Biochemist: The target is a sigma-70 family RNA polymerase sigma factor from Bacteroidota, possibly just one domain of it: MQKQEAEIKLILEGCRKNDRRAQEVLYRMLYKFTMSTAMRYSRDEMDAADILSHAFVRIFKYIHMFDESKGTIFSWVKRIVINEGLDHIKSRNRFMDNVEIETVAEPAIDNAALDRLNADEIMTMIQKLPPATHAVFVLYAVEGYKHKEIAEALGISEGTSKWHLSEARKTLQKNIAYVNTA

The starting design is a 94-residue minibinder: DEDEDETEEEAEEARRRARAILRELRRQFPDDPRFNAVLVRLLRAAKSPRRGLSFLESIYRRAPRMTPGERAFYAGLFVLAQGPPGGIDWDLDD

Backbone model:
């Protein structure tokens, strides 16, 4: 708490001076948090490691711009990791679908089936989504973005964003059906 | 359909239990505002008090074993799984 804040301030001052020991300490302090964030935008740990590598280059390059009065180091770093994750997804899929909004019946998903999924199964299902669909799901369901905000972040229309969310839902329903029948 | 068998008394009991679980999750994870925001969104999407309670019960069992990112991610699946909001009055203080 207060002791941790004093520790972080010393580390940040070292990082602003490009002190490699301070950079290493900050990296270790943030590793679990940043890796967890990066995994949401990755197909596997190798992708997450690439995202983290790019993110920390930017973190150390721009740490002098971090303003402690406007937020915590964790929130500032998280935004950088998310942006790198989105860039990673975009680089693997250069086109965003221009799709018509379809009227689709939304069948109910059995809560008990969702309850049976373990963390690994959940991560696997999401990581196998097509890149744009994956990004829309994470931004909408986890990060709380509205479709207008997703459209801006990804350079797509709001209709395309809604279509991707519908596709994510269909994929979840299909994968749950497979788990129940296996 | 399980929801069709829910009496008025059972619905009120489900709302009471769901509110209690929500308060307990907020107390256990007070420094995870993203997770708490997803929980509220999840309840608003629920089609019945019984389903909303079921969502929170599932999360309550697993949240202590999850990282902050995993908790929000897991709760987000229930948001994704829902259709249009159910319009249930949960009588939340927030």
């Amino acid at each position: 708490m207060q002791k941790q804040e004093a520790e972080i301030k010393l580390i940040l001052e070292g990082c602003r001076k490009n002190d490699r020991r301070a950079q290493e300490v900050l990296y270790r302090m943030l590793y679990k948090f940043t890796m967890s964030t990066a995994m949401r935008y990755s197909r596997d740990e190798m992708d997450a490691a690439d995202i983290l590598s790019h993110a920390f280059v930017r973190i150390f390059k721009y740490i002098h711009m971090f303003d402690e009065s406007k937020g915590t180091i964790f929130s500032w770093v998280k935004r950088i990791v998310i942006n790198e994750g989105l860039d990673h997804i975009k680089s693997r899929n250069r086109f965003m679908d221009n799709v018509e909004i379809e009227t689709v019946a939304e069948p109910a998903i059995d809560n008990a089936a969702l309850d049976r999924l373990n963390a690994d199964e959940i991560m696997t299902m999401i990581q196998k989504l097509p890149p744009a669909t994956h990004a829309v799901f994470v931004l909408y369901a986890v990060e709380g973005y509205k479709h207008k905000e997703i459209a801006e972040a990804l350079g797509i229309s709001e209709g395309t964003s809604k279509w991707h969310l519908s596709e994510a839902r269909k994929t979840l329903q299909k994968n749950i059906a497979y788990v129940n029948t296996a | 359909d399980e929801d069709e068998d829910e009496t008025e008394e059972e619905a009120e009991e489900a709302r009471r239990r769901a509110r209690a679980i929500l308060r307990e999750l907020r107390r256990q994870f007070p420094d995870d505002p993203r997770f708490n925001a997803v929980l509220v969104r999840l309840l608003r999407a629920a089609k019945s008090p019984r389903r909303g309670l079921s969502f929170l019960e599932s999360i309550y069992r697993r949240a202590p074993r999850m990282t902050p990112g995993e908790r929000a991610f897991y709760a987000g699946l229930f948001v994704l799984a829902q259709g249009p909001p159910g319009g249930i009055d949960w009588d939340l203080d927030d």

Where do they meet?

Structural biologist: At a mostly helical site. Binder helix 4 lays F73, Y74, L77 and L80 against a largely hydrophobic target surface that includes I122, I126, F137 and L172. Helix 3 meets target N111, D115 and L117, and helix 2 sits by target K78, A141 and E143. All structures and binding outcomes here are computed; none comes from a measurement.

Biochemist: Each step is compared with the best design so far. What does the first substitution, R62M in helix 3, do?

Structural biologist: Computed binding goes down. R62 hydrogen-bonds to the backbone of target D115 and L117, which methionine's side chain cannot do. The variant has no reliable predicted placement, though, so the cause is uncertain.

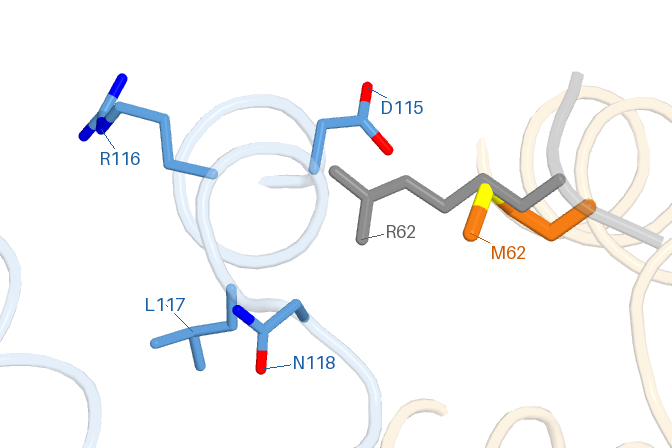
R62M near target D115 and L117, with the old side chain gray, the new one orange and target residues blue. Only one of the repeated predictions is pictured each time, with dashes for its possible hydrogen bonds; the description keeps to bonds found in a majority of the models.

Biochemist: What about L77D, in helix 4?

Structural biologist: It takes computed binding down. L77 rests against target I122, I126 and F137, and with aspartate no dependable binding mode emerges. Burying a charge among those hydrophobic side chains is probably costly.

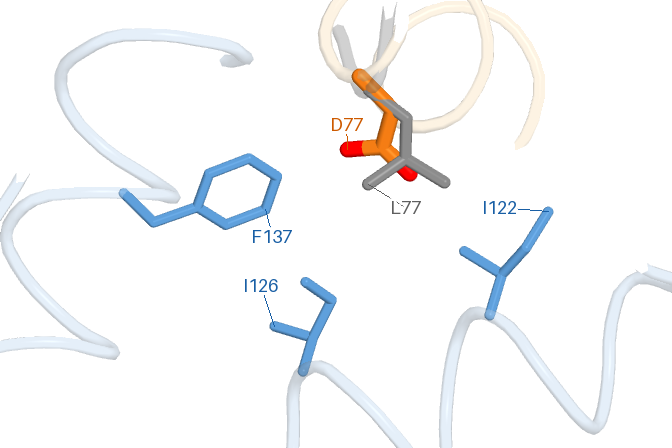
L77D, superimposed on the earlier design's pose, with target I122, I126 and F137.

Biochemist: And R34D, in helix 2?

Structural biologist: Computed binding goes up sharply. R34 lies against target E143 but also near the positive K78. Aspartate forms salt bridges with target R40 and K78, and trading repulsion for attraction seems to outweigh having the negative E143 nearby. R34D is carried forward.

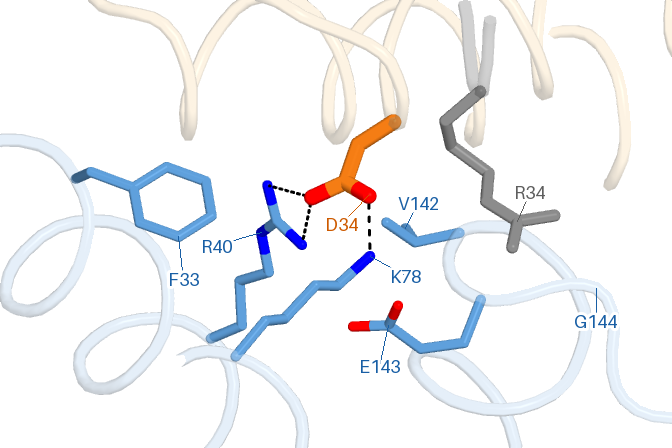
R34D with target R40, K78 and E143.

Biochemist: How does L80F fare in helix 4?

Structural biologist: Computed binding goes down. L80 nestles among target F137, L165, A168 and R169, its backbone hydrogen-bonded to R169. Phenylalanine keeps all that and also reaches target I109 and L172, but binder F73 loses contact with target F137. The bigger ring may disturb the neighboring packing.

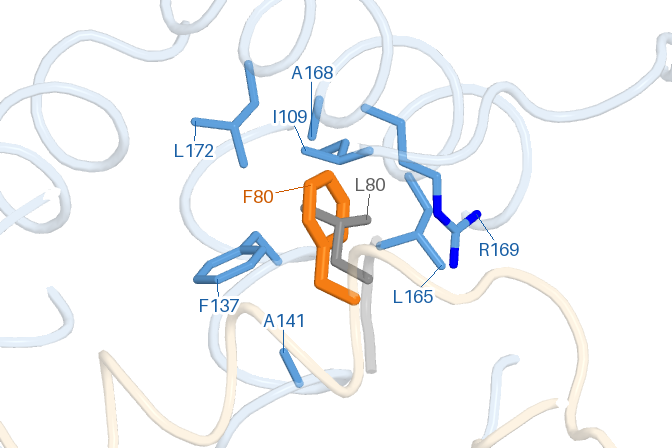
L80F among target I109, F137, L165, A168, R169 and L172.

Biochemist: What happens with P84Q, in the loop after helix 4?

Structural biologist: Computed binding stays about level. Neither proline nor glutamine makes lasting contact with the target, which probably explains the indifference. P84 stays.

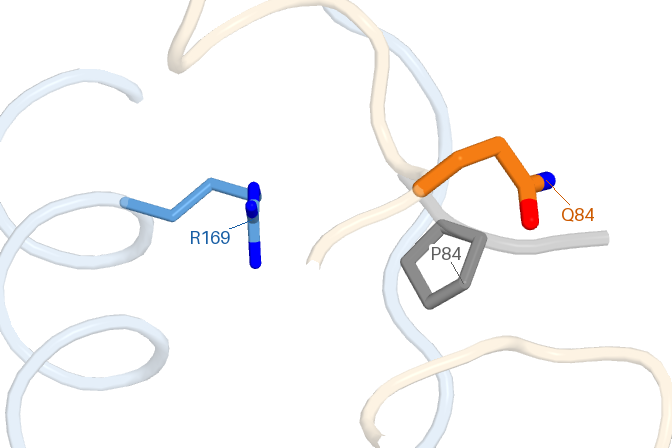
P84Q with target R169.

Biochemist: And D34E, back in helix 2?

Structural biologist: That brings computed binding down. Glutamate keeps the salt bridges to target R40 and K78 and adds packing against F33 and R40. However, binder S58 loses its hydrogen bond to target D115, and binder F73 its contact with target F137. The longer side chain may satisfy the same charges only by shifting the binder, so D34 is retained.

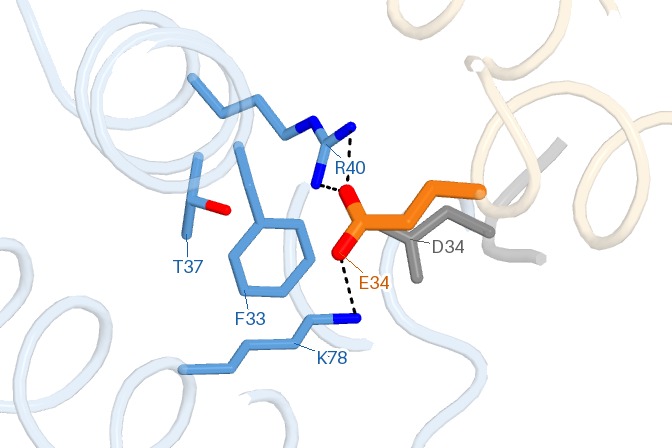
D34E with target F33, R40 and K78.

Biochemist: What does F55A do in helix 3?

Structural biologist: Computed binding goes up. F55 leans on target N111, which alanine only grazes. Binder R51 now hydrogen-bonds to the backbone of target I109 and, through its own backbone, to N111, while binder L77 reaches target M125. Removing the ring plausibly lets its neighbors settle closer. F55A joins R34D.

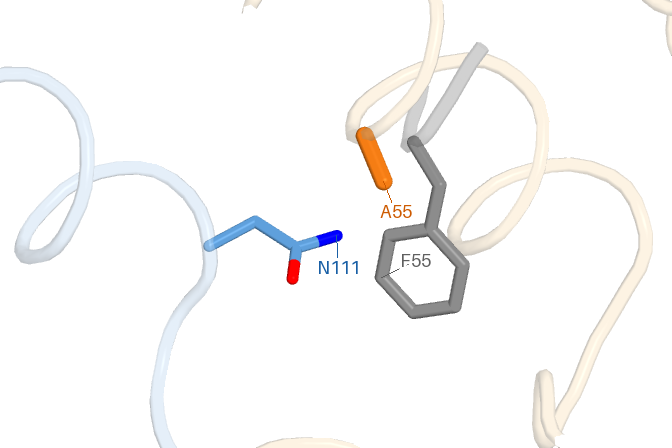
F55A beside target N111.

Biochemist: How about V38Y, in helix 2?

Structural biologist: Here too, computed binding goes up. Valine touches only target V142. Tyrosine keeps that contact and extends to target R40, lying against it and hydrogen-bonding to it, as a ring tipped with a hydroxyl is well suited to do. Binder D34 also gains contact with target F33, and binder R41 a hydrogen bond to the backbone of target E143. V38Y is kept.

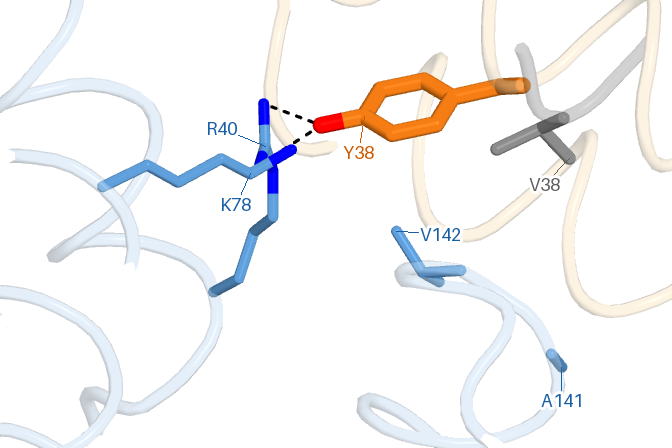
V38Y with target R40 and V142.

Biochemist: And Q82T, in helix 4?

Structural biologist: Computed binding goes down. Q82 only brushes target N111 and R169, and threonine has no persistent contact. Binder R51 loses its hydrogen bond to target I109, and binder L77 its contact with target M125, so the cost may be indirect.

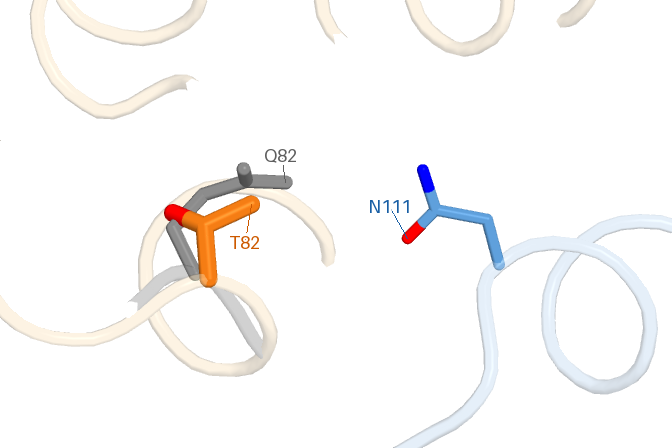
Q82T near target N111.

Biochemist: What comes of R62A, in helix 3?

Structural biologist: Computed binding is essentially unchanged. The hydrogen bonds to the backbone of target D115 and L117 disappear. Binder Y74 moves its hydrogen bond from target D115 to the backbone of target L114, and binder L77 loses touch with L114. R62 stays, but its bonds look dispensable here, so their loss alone is a poor explanation for methionine's result in the starting design.

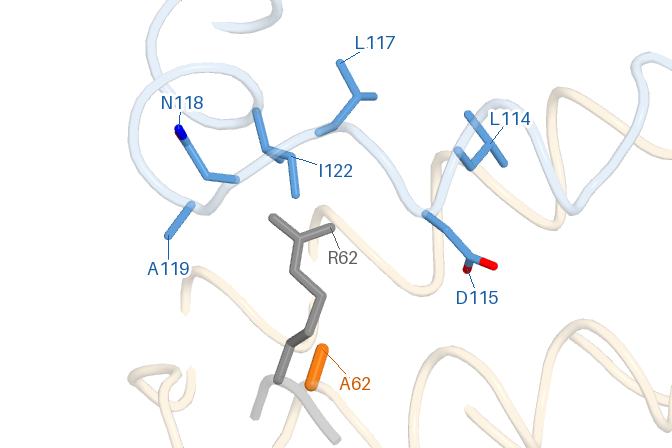
R62A with target L114, D115 and L117.

Biochemist: What about D34I, in helix 2?

Structural biologist: Computed binding goes down steeply. Isoleucine cannot replace the salt bridges to target R40 and K78, and the binder's position becomes uncertain. Taken with arginine and glutamate, this suggests the spot suits a side chain that is both negative and short.

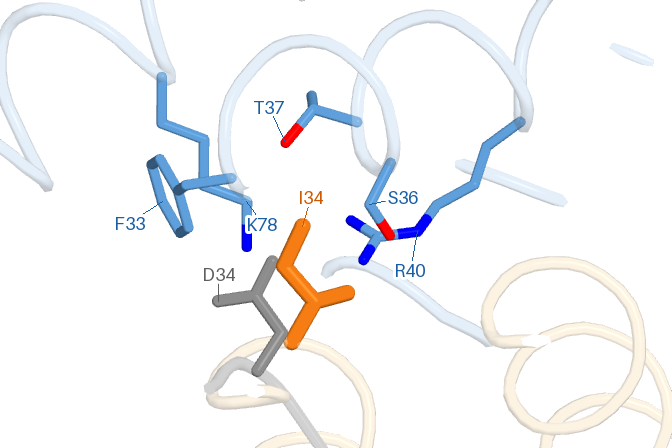
D34I, superimposed on the earlier design's pose, with target F33, R40 and K78.

Biochemist: And L77E, in helix 4?

Structural biologist: It sends computed binding far down. In the best design so far, L77 contacts target L114, I122, M125, F137 and L172. Glutamate yields no trustworthy complex, probably because, like aspartate, it brings a charge into a hydrophobic patch.

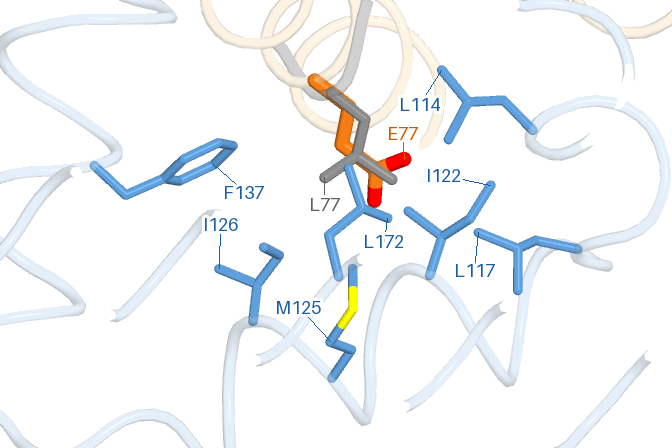
L77E, superimposed on the earlier design's pose, among target L114, I122, M125, F137 and L172.

Biochemist: How does A72E do, in the same helix?

Structural biologist: Computed binding goes down a long way. Alanine makes only glancing contact with target R40 and V142, whereas glutamate forms salt bridges with R40 and K78. Meanwhile, binder F73 loses target V138 and binder L77 loses target L114. Glutamate may compete with binder D34 for the same partners or pull helix 4 out of place, but the contacts do not clearly explain so large a drop.

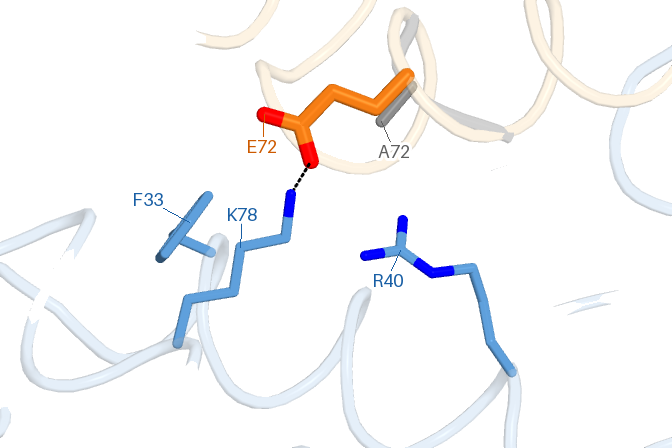
A72E, with the old binder superimposed on the new pose, near target F33, R40 and K78.

Biochemist: What does L77M do?

Structural biologist: With methionine, computed binding goes down. It keeps most of leucine's partners, exchanging target L114 for I126. Binder F73 trades target V138 for F137, binder A81 reaches target L114, and binder R62 gains a salt bridge with target D115. These contacts show no obvious loss overall; perhaps branched leucine fits better than a more flexible chain.

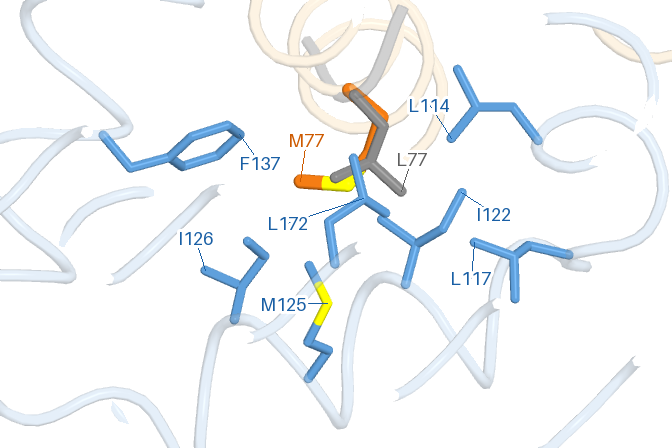
L77M among target L114, I122, M125, I126, F137 and L172.

Biochemist: And L80W?

Structural biologist: Computed binding goes down heavily. Leucine fits among target F137, L165, A168, R169 and L172, while the tryptophan variant cannot be placed with confidence. As with phenylalanine, the likely trouble is too much bulk for the pocket.

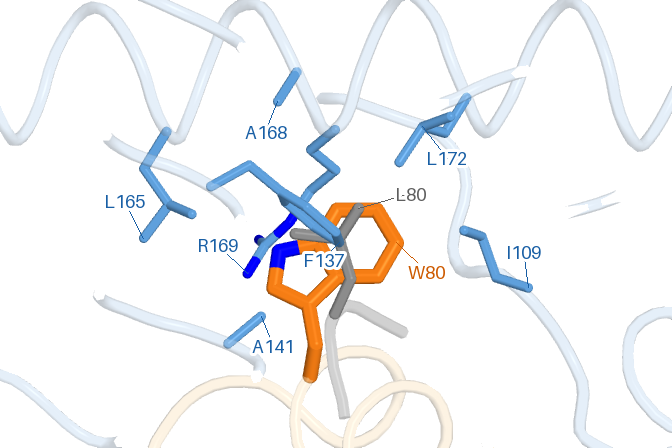
L80W with target F137, L165, A168, R169 and L172.

Biochemist: What about G69T, in helix 4?

Structural biologist: Computed binding goes up. Glycine scarcely reaches target M123, whereas threonine sits against both M39 and M123. It probably fills unused space, and replacing flexible glycine may also steady the helix. Binder F73 loses contact with target V138, an apparently affordable price. G69T is kept.

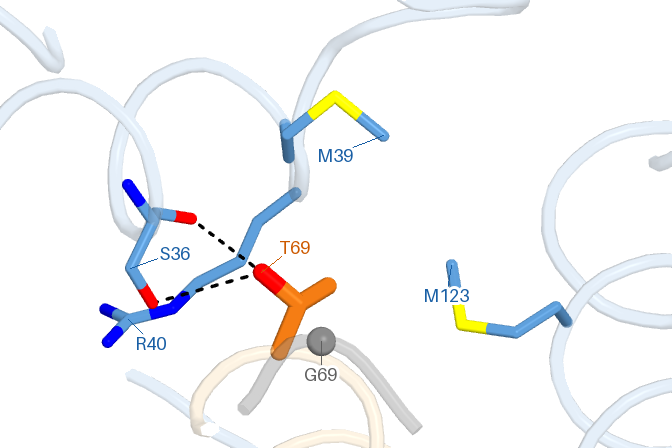
G69T with target M39 and M123.

Biochemist: Which design ranks best overall?

Structural biologist: R34D+V38Y+F55A+G69T, with computed binding far above the start and a confidently predicted interface: DEDEDETEEEAEEARRRARAILRELRRQFPDDPDFNAYLVRLLRAAKSPRRGLSALESIYRRAPRMTPTERAFYAGLFVLAQGPPGGIDWDLDD

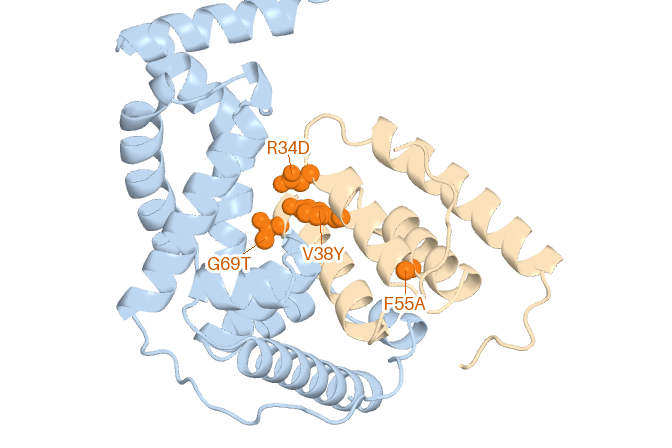
The whole final complex, with the target pale blue, the binder pale orange and the side chains of R34D+V38Y+F55A+G69T as orange spheres.

Biochemist: So what does this target want from a binder?

Structural biologist: The predictions favor a hydrophobic face on helix 4, with leucine at 77 against target I122, M125 and F137, and leucine at 80 in the pocket by target L165 and R169. Threonine at 69 extends that face to target M39 and M123. On helix 2, they favor aspartate at 34 to pair with target R40 and K78, and tyrosine at 38 to span target R40 and V142. Near target N111, they prefer a small alanine at binder position 55 and glutamine over threonine at 82. Positions 62 and 84 tolerate alanine and glutamine, respectively.

They disfavor acids or methionine at 77, aromatic rings at 80, methionine at 62, and a positive, hydrophobic or longer acidic side chain at 34. They also disfavor glutamate at 72 despite its salt bridges, so judge any new contact alongside what happens to the rest of the interface.